Interviewer: What surface does this binder cover on its target, a GIY-YIG domain-containing protein from Pseudomonadota?

Designer: It covers a short strand and the loop leading into it, a neighbouring aromatic patch, and a stretch rich in lysine and arginine. Every structure and outcome here is a computed prediction, with nothing measured by experiment.

Interviewer: The target's sequence is: MKISAAQGGFVYIMASDRNGTLYVGVTSNLPQRVAQHREELLDGFTKKYAVHLLVYFEACPDMESAIQREKALKKWRREWKLKLIEEKNPYWRDLYNDLFE

The starting design, a 69-residue minibinder, is: QPLTEEELIEELFRQFRAGFLKLYRAGDRAGLDAAWDFARDAFDNNFGDEFEEPYARFQRRMRRFLASQ

A model of the two together, with the target as the first chain:
């Protein structure tokens, strides 16, 4: 799959592990944002919460619709987020390398 | 084997406790306020619309931990 800024926006889910803690995000540049999650270590407070596995993503037509989708996903029950992830990624593979084909 | 609600609260507690303790010992009131806001967002991400009760339980757990130090 080729990831391009021409599509507007992306909604994604990072995880700490299979069935672990989750972070729902939105970005116009998915590879760059996920690389930041994986490489940037925040010293102190947030370092241990840093989720590092890209377990789900979807493209949206523009950033406005991506932001609305992200807001909706944040409100979902956890079990619904887990089912969304597992529908296309049943083994919780790190999808980061898939961003580069 | 999905985590139970209680297991998820405890996992988030384990992930946040070191940061909260560091800020608490430093007397960093602004940092603690920011830490509570960040943790609330994490609970929103992990529990969704019904996150408030689990978050309140996390807050009580964290306050008991800090008081015991």
């Amino acid at each position: 799959m080729k990831i391009s800024a021409a599509q507007g926006g992306f909604v994604y889910i990072m995880a700490s592990d299979r069935n672990g803690t989750l972070y729902v995000g939105v970005t116009s540049n998915l590879p760059q944002r996920v690389a930041q999650h994986r490489e940037e270590l925040l010293d102190g407070f947030t370092k241990k919460y840093a989720v590092h596995l890209l377990v789900y993503f979807e493209a949206c037509p523009d950033m406005e619709s991506a932001i609305q989708r992200e807001k909706a996903l944040k409100k979902w029950r956890r079990e619904w987020k887990l089912k969304l992830i597992e529908e296309k990624n049943p083994y919780w593979r790190d999808l980061y390398n898939d961003l580069f084909e | 084997q999905p985590l139970t609600e209680e297991e998820l609260i405890e996992e988030l507690f384990r992930q946040f406790r070191a940061g909260f303790l560091k800020l608490y010992r430093a007397g960093d009131r602004a940092g603690l306020d920011a830490a509570w806001d960040f943790a609330r967002d994490a609970f929103d991400n992990n529990f969704g619309d019904e996150f408030e009760e689990p978050y309140a339980r996390f807050q009580r757990r964290m306050r008991r931990f800090l008081a015991s130090q």

Each step makes swaps in the incumbent, the best binder so far, and is judged against it. Would D44Q/N46V/F65Y disrupt binding?

Designer: Yes, predicted binding is badly disrupted, and the starting design stays. On the binder's second helix, D44 makes a backbone hydrogen bond to target K81, while N46 hydrogen-bonds to target Y49, R78 and the L22 backbone. Binder F65, on the third helix, has no lasting contact. The variant finds no reliable placement. Valine's inability to form side-chain hydrogen bonds is a plausible cause, but the three swaps cannot be separated here.

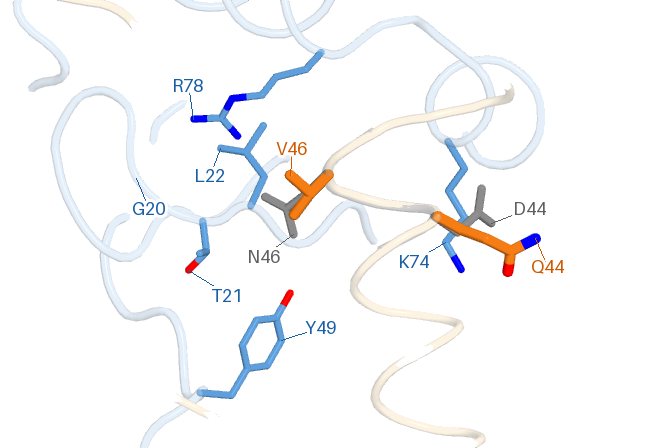
N46V and D44Q, overlaid on the earlier design's pose near target L22, Y49, K74 and R78, with old side chains gray, new ones orange and target residues blue. Throughout, dashed lines are the polar contacts of just the one model drawn; the discussion ignores those that don't recur across predictions.

Interviewer: Does N45D hurt binding?

Designer: No, it is predicted to help greatly, and this variant becomes the incumbent. The aspartate, on the second helix, keeps asparagine's packing against target Y23 and its hydrogen bonds with target V24 and K81. It adds a salt bridge to target K74, while binder D41 loses its own. Position 45 seems the better place from which to pair with that lysine.

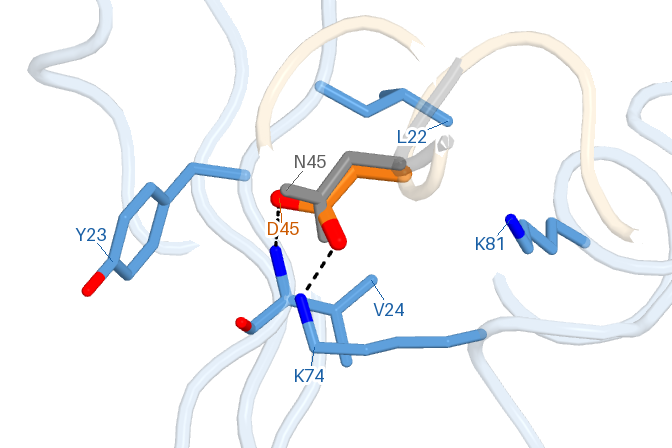
N45D beside target Y23, V24, K74 and K81.

Interviewer: Does L12N/A35V/D41W match, exceed or fall short of the incumbent?

Designer: It falls far short in the prediction, with no dependable bound arrangement. In the incumbent, first-helix L12 rests against target T21 and Y49, while second-helix A35 meets target F45 and binder D41 only grazes target K74. Making a greasy contact polar could hurt, as could crowding from the larger side chains.

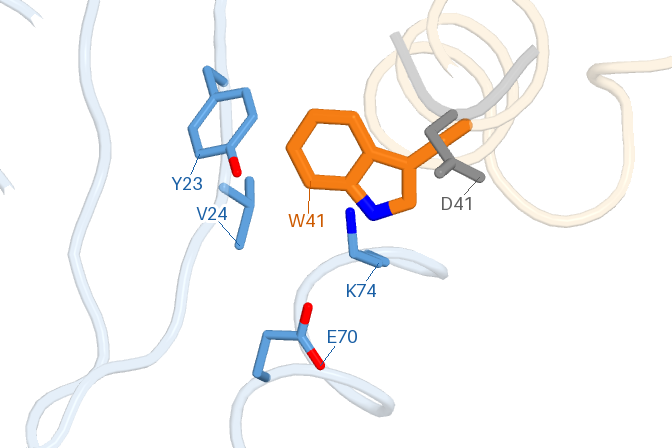
D41W, overlaid on the earlier pose near target Y23, E70 and K74.

Interviewer: Does N46F make the association less stable?

Designer: Yes, the modelled association is far less stable, and no convincing complex emerges. Binder N46 lies against target T21 and L22, where its amide can both donate and accept hydrogen bonds. A phenyl ring cannot replace those bonds and is probably too bulky as well.

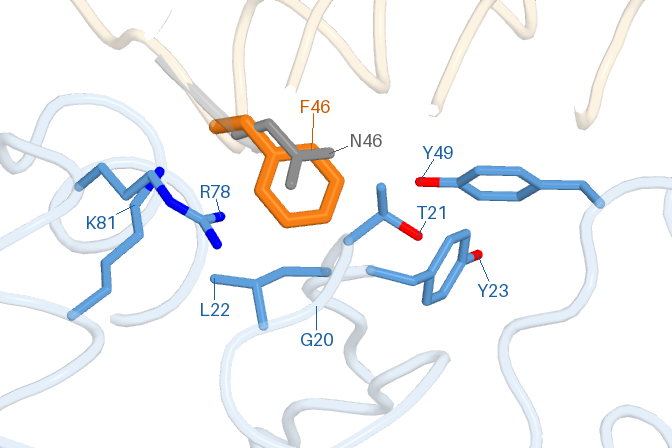
N46F, overlaid on the earlier pose among target T21, L22, Y49 and R78.

Interviewer: What's the likely effect of Q1L/F20L/N46F?

Designer: Likely a large loss, with the binder's position left uncertain. Beforehand, the binder's terminal Q1 brushes target N19, and its first-helix F20 leans on target F45. Removing the N46 amide for phenylalanine is already very costly alone, so this says little about the other swaps.

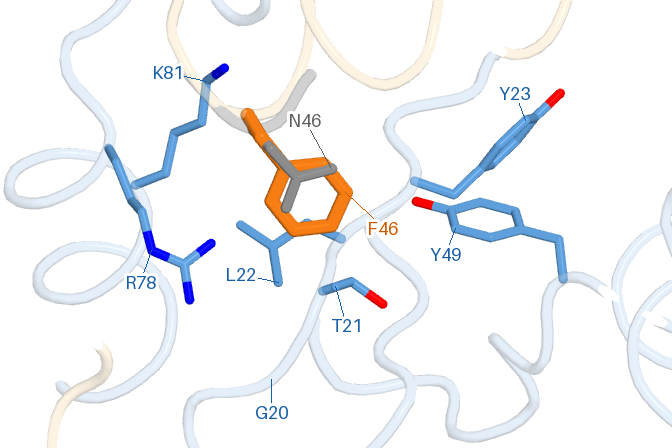
N46F from this variant, overlaid on the earlier pose near target L22, Y49 and R78.

Interviewer: Would F38D disrupt binding?

Designer: No, predicted binding looks about the same, and the incumbent stays. Binder F38, on the second helix, nestles against target F45, T46 and Y49, whereas aspartate only skims target K47. Binder F16, F20 and L23 also lose their packing with target F45. The contacts don't explain why this costs so little.

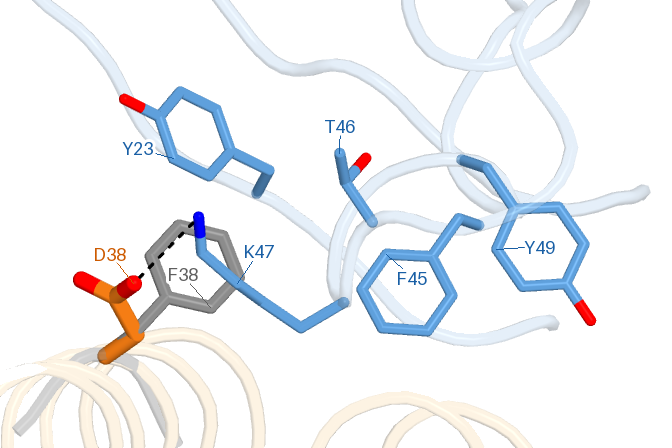
F38D near target F45, T46, K47 and Y49.

Interviewer: Does L8D/G19M/D45M hurt binding?

Designer: Yes, it is expected to hurt severely, leaving no clear way to dock. On the incumbent's first helix, L8 lies along target R78 and G19 just reaches target F45. Methionine at binder position 45 cannot keep the salt bridge to target K74, which may contribute, though either accompanying swap could too.

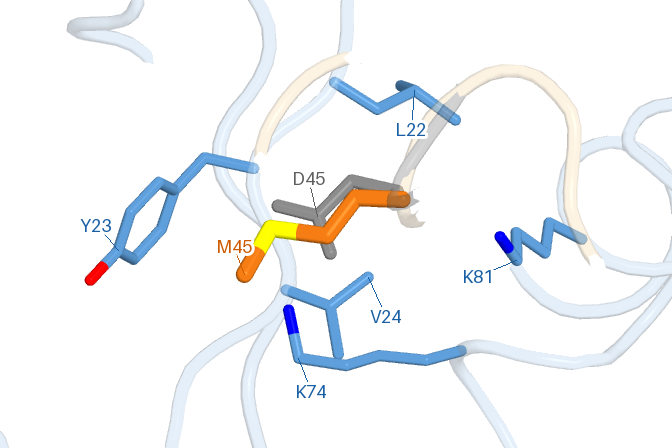
D45M, overlaid on the earlier pose beside target Y23, V24, K74 and K81.

Interviewer: Does G48Q retain the incumbent's binding, exceed it or fall short?

Designer: Its computed binding falls far short, without a trustworthy placement. Binder G48 sits in the loop after the second helix, lightly touching target K74, K75, W76 and K81. Glycine fits tight spaces and allows backbone turns that other residues resist, and either property might matter here.

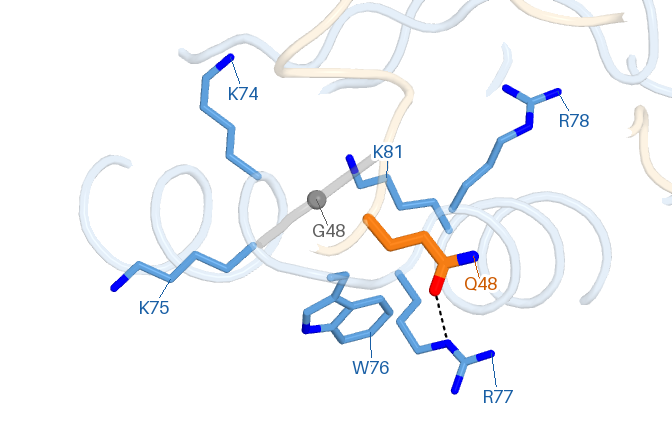
G48Q near target K74, K75, W76 and K81.

Interviewer: Does E5D/E11A/F16L destabilize the association?

Designer: No, it is predicted to become more stable, and all three swaps join the incumbent. All lie on the binder's first helix. Position 5 has no persistent contact either way, alanine at 11 largely gives up glutamate's packing against target T21, and leucine at 16 meets target F45 and Y49 as phenylalanine does. No new contact explains the gain, and no single swap can take the credit.

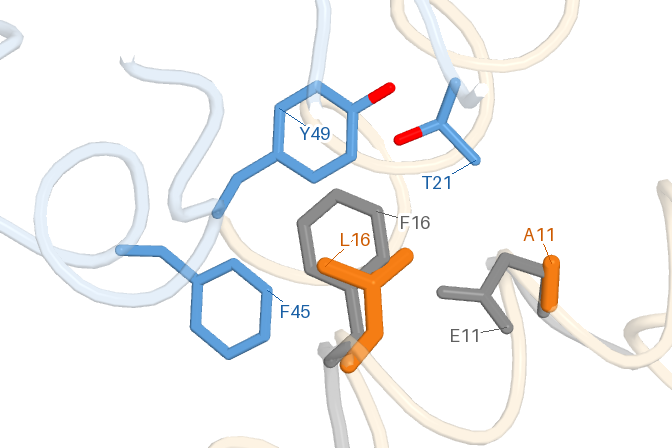
F16L and E11A beside target T21, F45 and Y49.

Interviewer: What should we expect from L8Q/G19I/N46V?

Designer: Likely a large loss in binding, with no well-defined complex. The swaps replace the leucine against target R78, add bulk where glycine grazes target F45 and K48, and remove the binder's N46 amide. That fits a need for its hydrogen bonds, without isolating the cause.

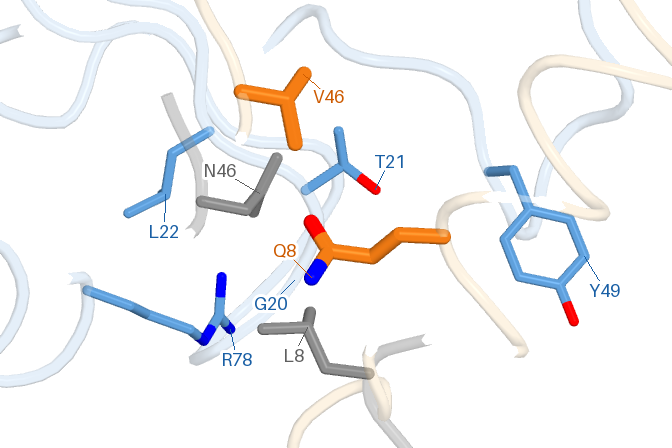
N46V and L8Q near target T21, L22, Y49 and R78.

Interviewer: Would Q1H/L12Y/A35L disrupt binding?

Designer: Yes, severely in the prediction, which cannot place the binder with confidence. Binder Q1 has only a glancing contact with target N19, but binder L12 fits against target T21 and Y49, and binder A35 against target F45. Both packing residues grow, so crowding is a reasonable guess.

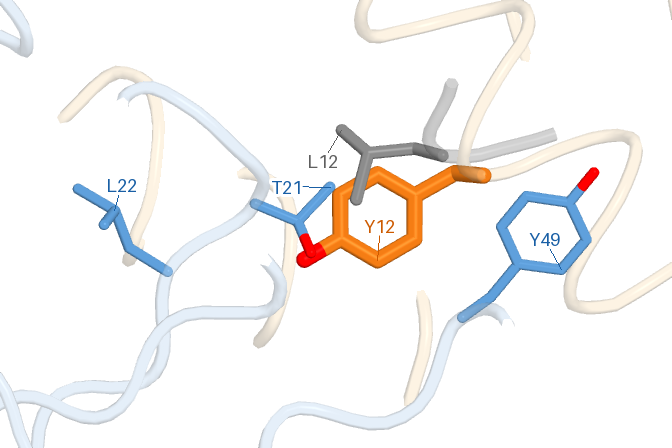
L12Y beside target T21, L22 and Y49.

Interviewer: Does G48E hurt binding?

Designer: Yes, predicted binding suffers greatly. The glutamate gains packing and a salt bridge with target R77, yet binder D49 loses its backbone-to-backbone hydrogen bond with target K75. Together with G48Q, this suggests that the loop shape glycine permits is worth more than an added charge pair.

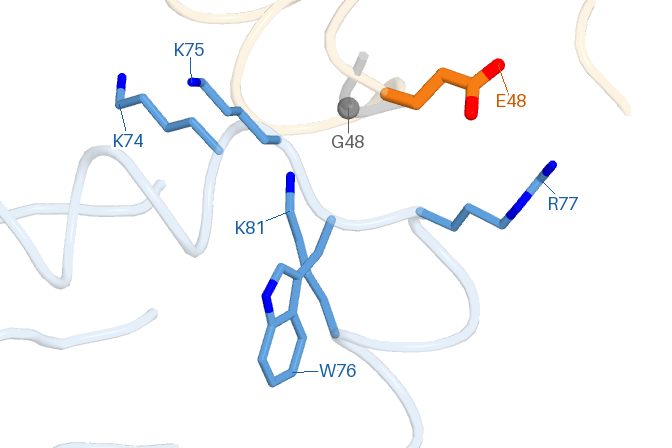
G48E near target K75, W76 and R77.

Interviewer: Does D44Q alone match, exceed or fall short of the incumbent?

Designer: It exceeds it in predicted binding and is carried forward. Both residues pack against target K74 and make a backbone hydrogen bond to target K81, so the contacts leave the gain unexplained. In hindsight, this swap probably isn't what sinks the first step, although the surrounding sequence now differs.

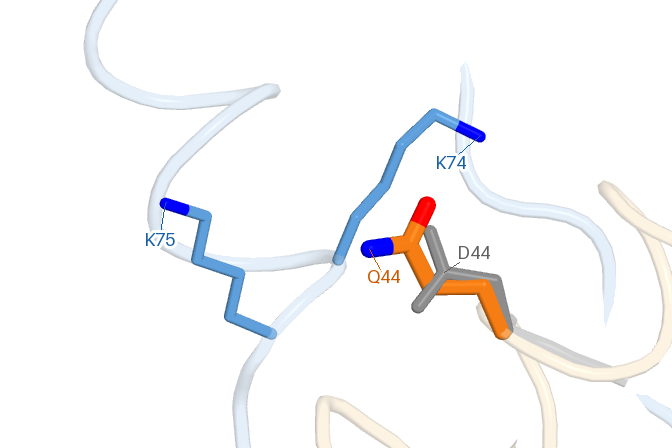
D44Q beside target K74 and K75.

Interviewer: Does F51L make the association less stable?

Designer: No, modelled stability is about the same, and the incumbent keeps F51. Neither side chain at this third-helix position holds a contact with the target, which probably explains the indifference.

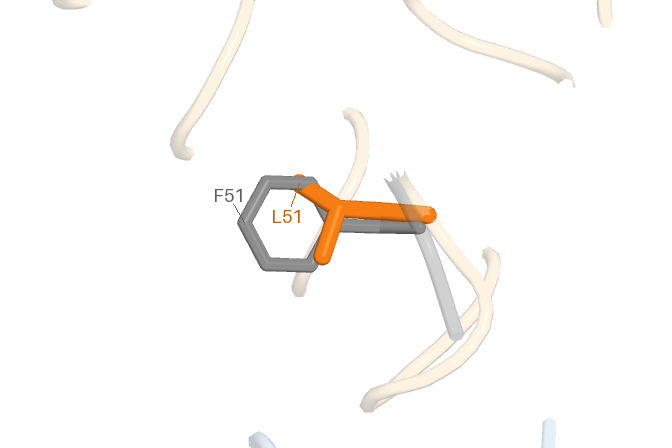
F51L, with no target residue close enough to draw.

Interviewer: What's the likely effect of Q1D?

Designer: Likely no real change, so Q1 stays. In the incumbent it makes a backbone hydrogen bond to target N19, which aspartate merely brushes. Chain ends are often mobile, so that bond may be worth little.

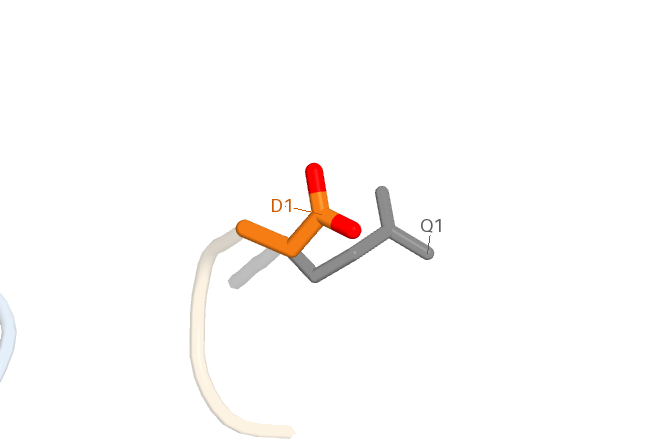
Q1D, with no target residue within drawing range.

Interviewer: Would D45N disrupt binding?

Designer: Yes, binding is predicted to weaken, and the aspartate stays. Asparagine still lies against target Y23 and V24 and keeps the backbone bond to target K81, but loses the hydrogen bond to target V24 and the salt bridge to target K74. Binder D41 picks up that lysine again, apparently without making up the difference.

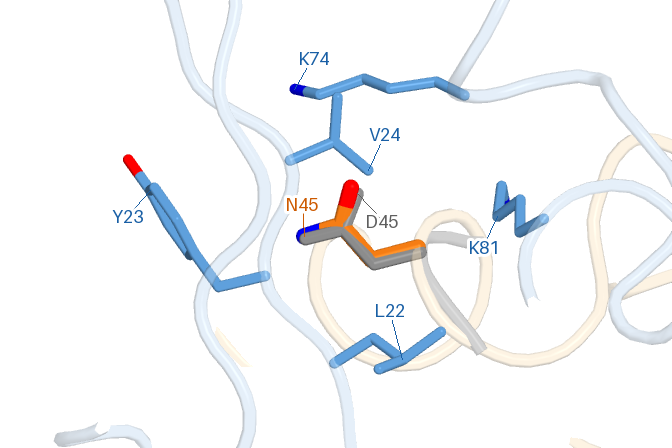
D45N beside target Y23, V24, K74 and K81.

Interviewer: Does A11Y hurt binding?

Designer: Yes, computed binding is weaker, so alanine remains. Binder A11 scarcely reaches target T21, while tyrosine packs against target G20 and T21 and hydrogen-bonds to target S16. The added contacts don't account for the loss, though a small residue may simply fit better beside this loop.

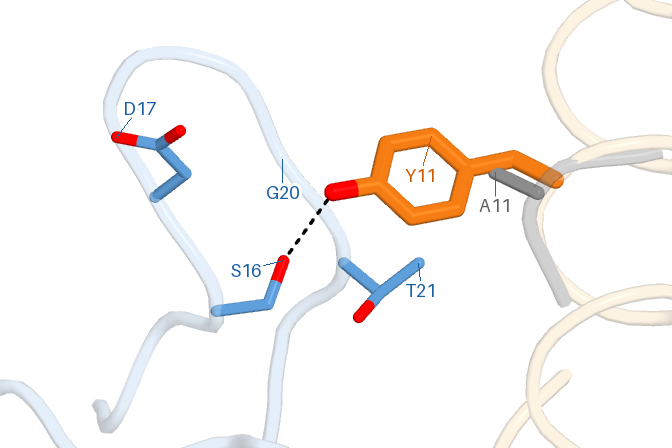
A11Y near target S16, G20 and T21.

Interviewer: Which design comes out best overall?

Designer: The one carrying E5D/E11A/F16L/D44Q/N45D. It is predicted to bind far better than the start, with a confidently modelled interface. Its sequence is: QPLTDEELIEALFRQLRAGFLKLYRAGDRAGLDAAWDFARDAFQDNFGDEFEEPYARFQRRMRRFLASQ

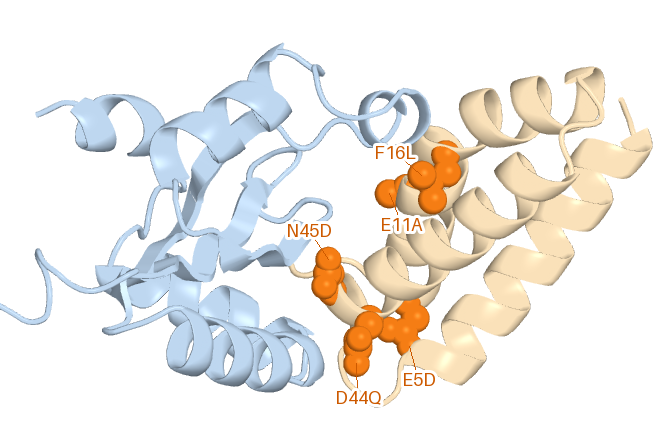
The whole final complex, with the target pale blue, the binder pale orange and side chains that differ from the start as orange spheres.

Interviewer: What does this target want from a binder?

Designer: The predictions favor a polar anchor at the end of the binder's second helix. Aspartate at 45 pairs with target K74 and bonds to the V24 backbone, while asparagine at 46 links target L22, Y49 and R78. They also prefer glutamine to aspartate at binder position 44, and glycine at 48, beside the backbone bond to target K75.

Nonpolar binder residues at 12, 16, 20, 23, 35 and 38 cover the patch around target F45 and Y49. The evidence there is softer, since 38 tolerates aspartate, and 12 and 35 change only in combination. Binder positions 1 and 51 look permissive.

The predictions argue against hydrophobic replacements at binder position 46, losing the charge at 45, adding a long side chain at 48, or putting tyrosine at 11, even where a swap brings new contacts.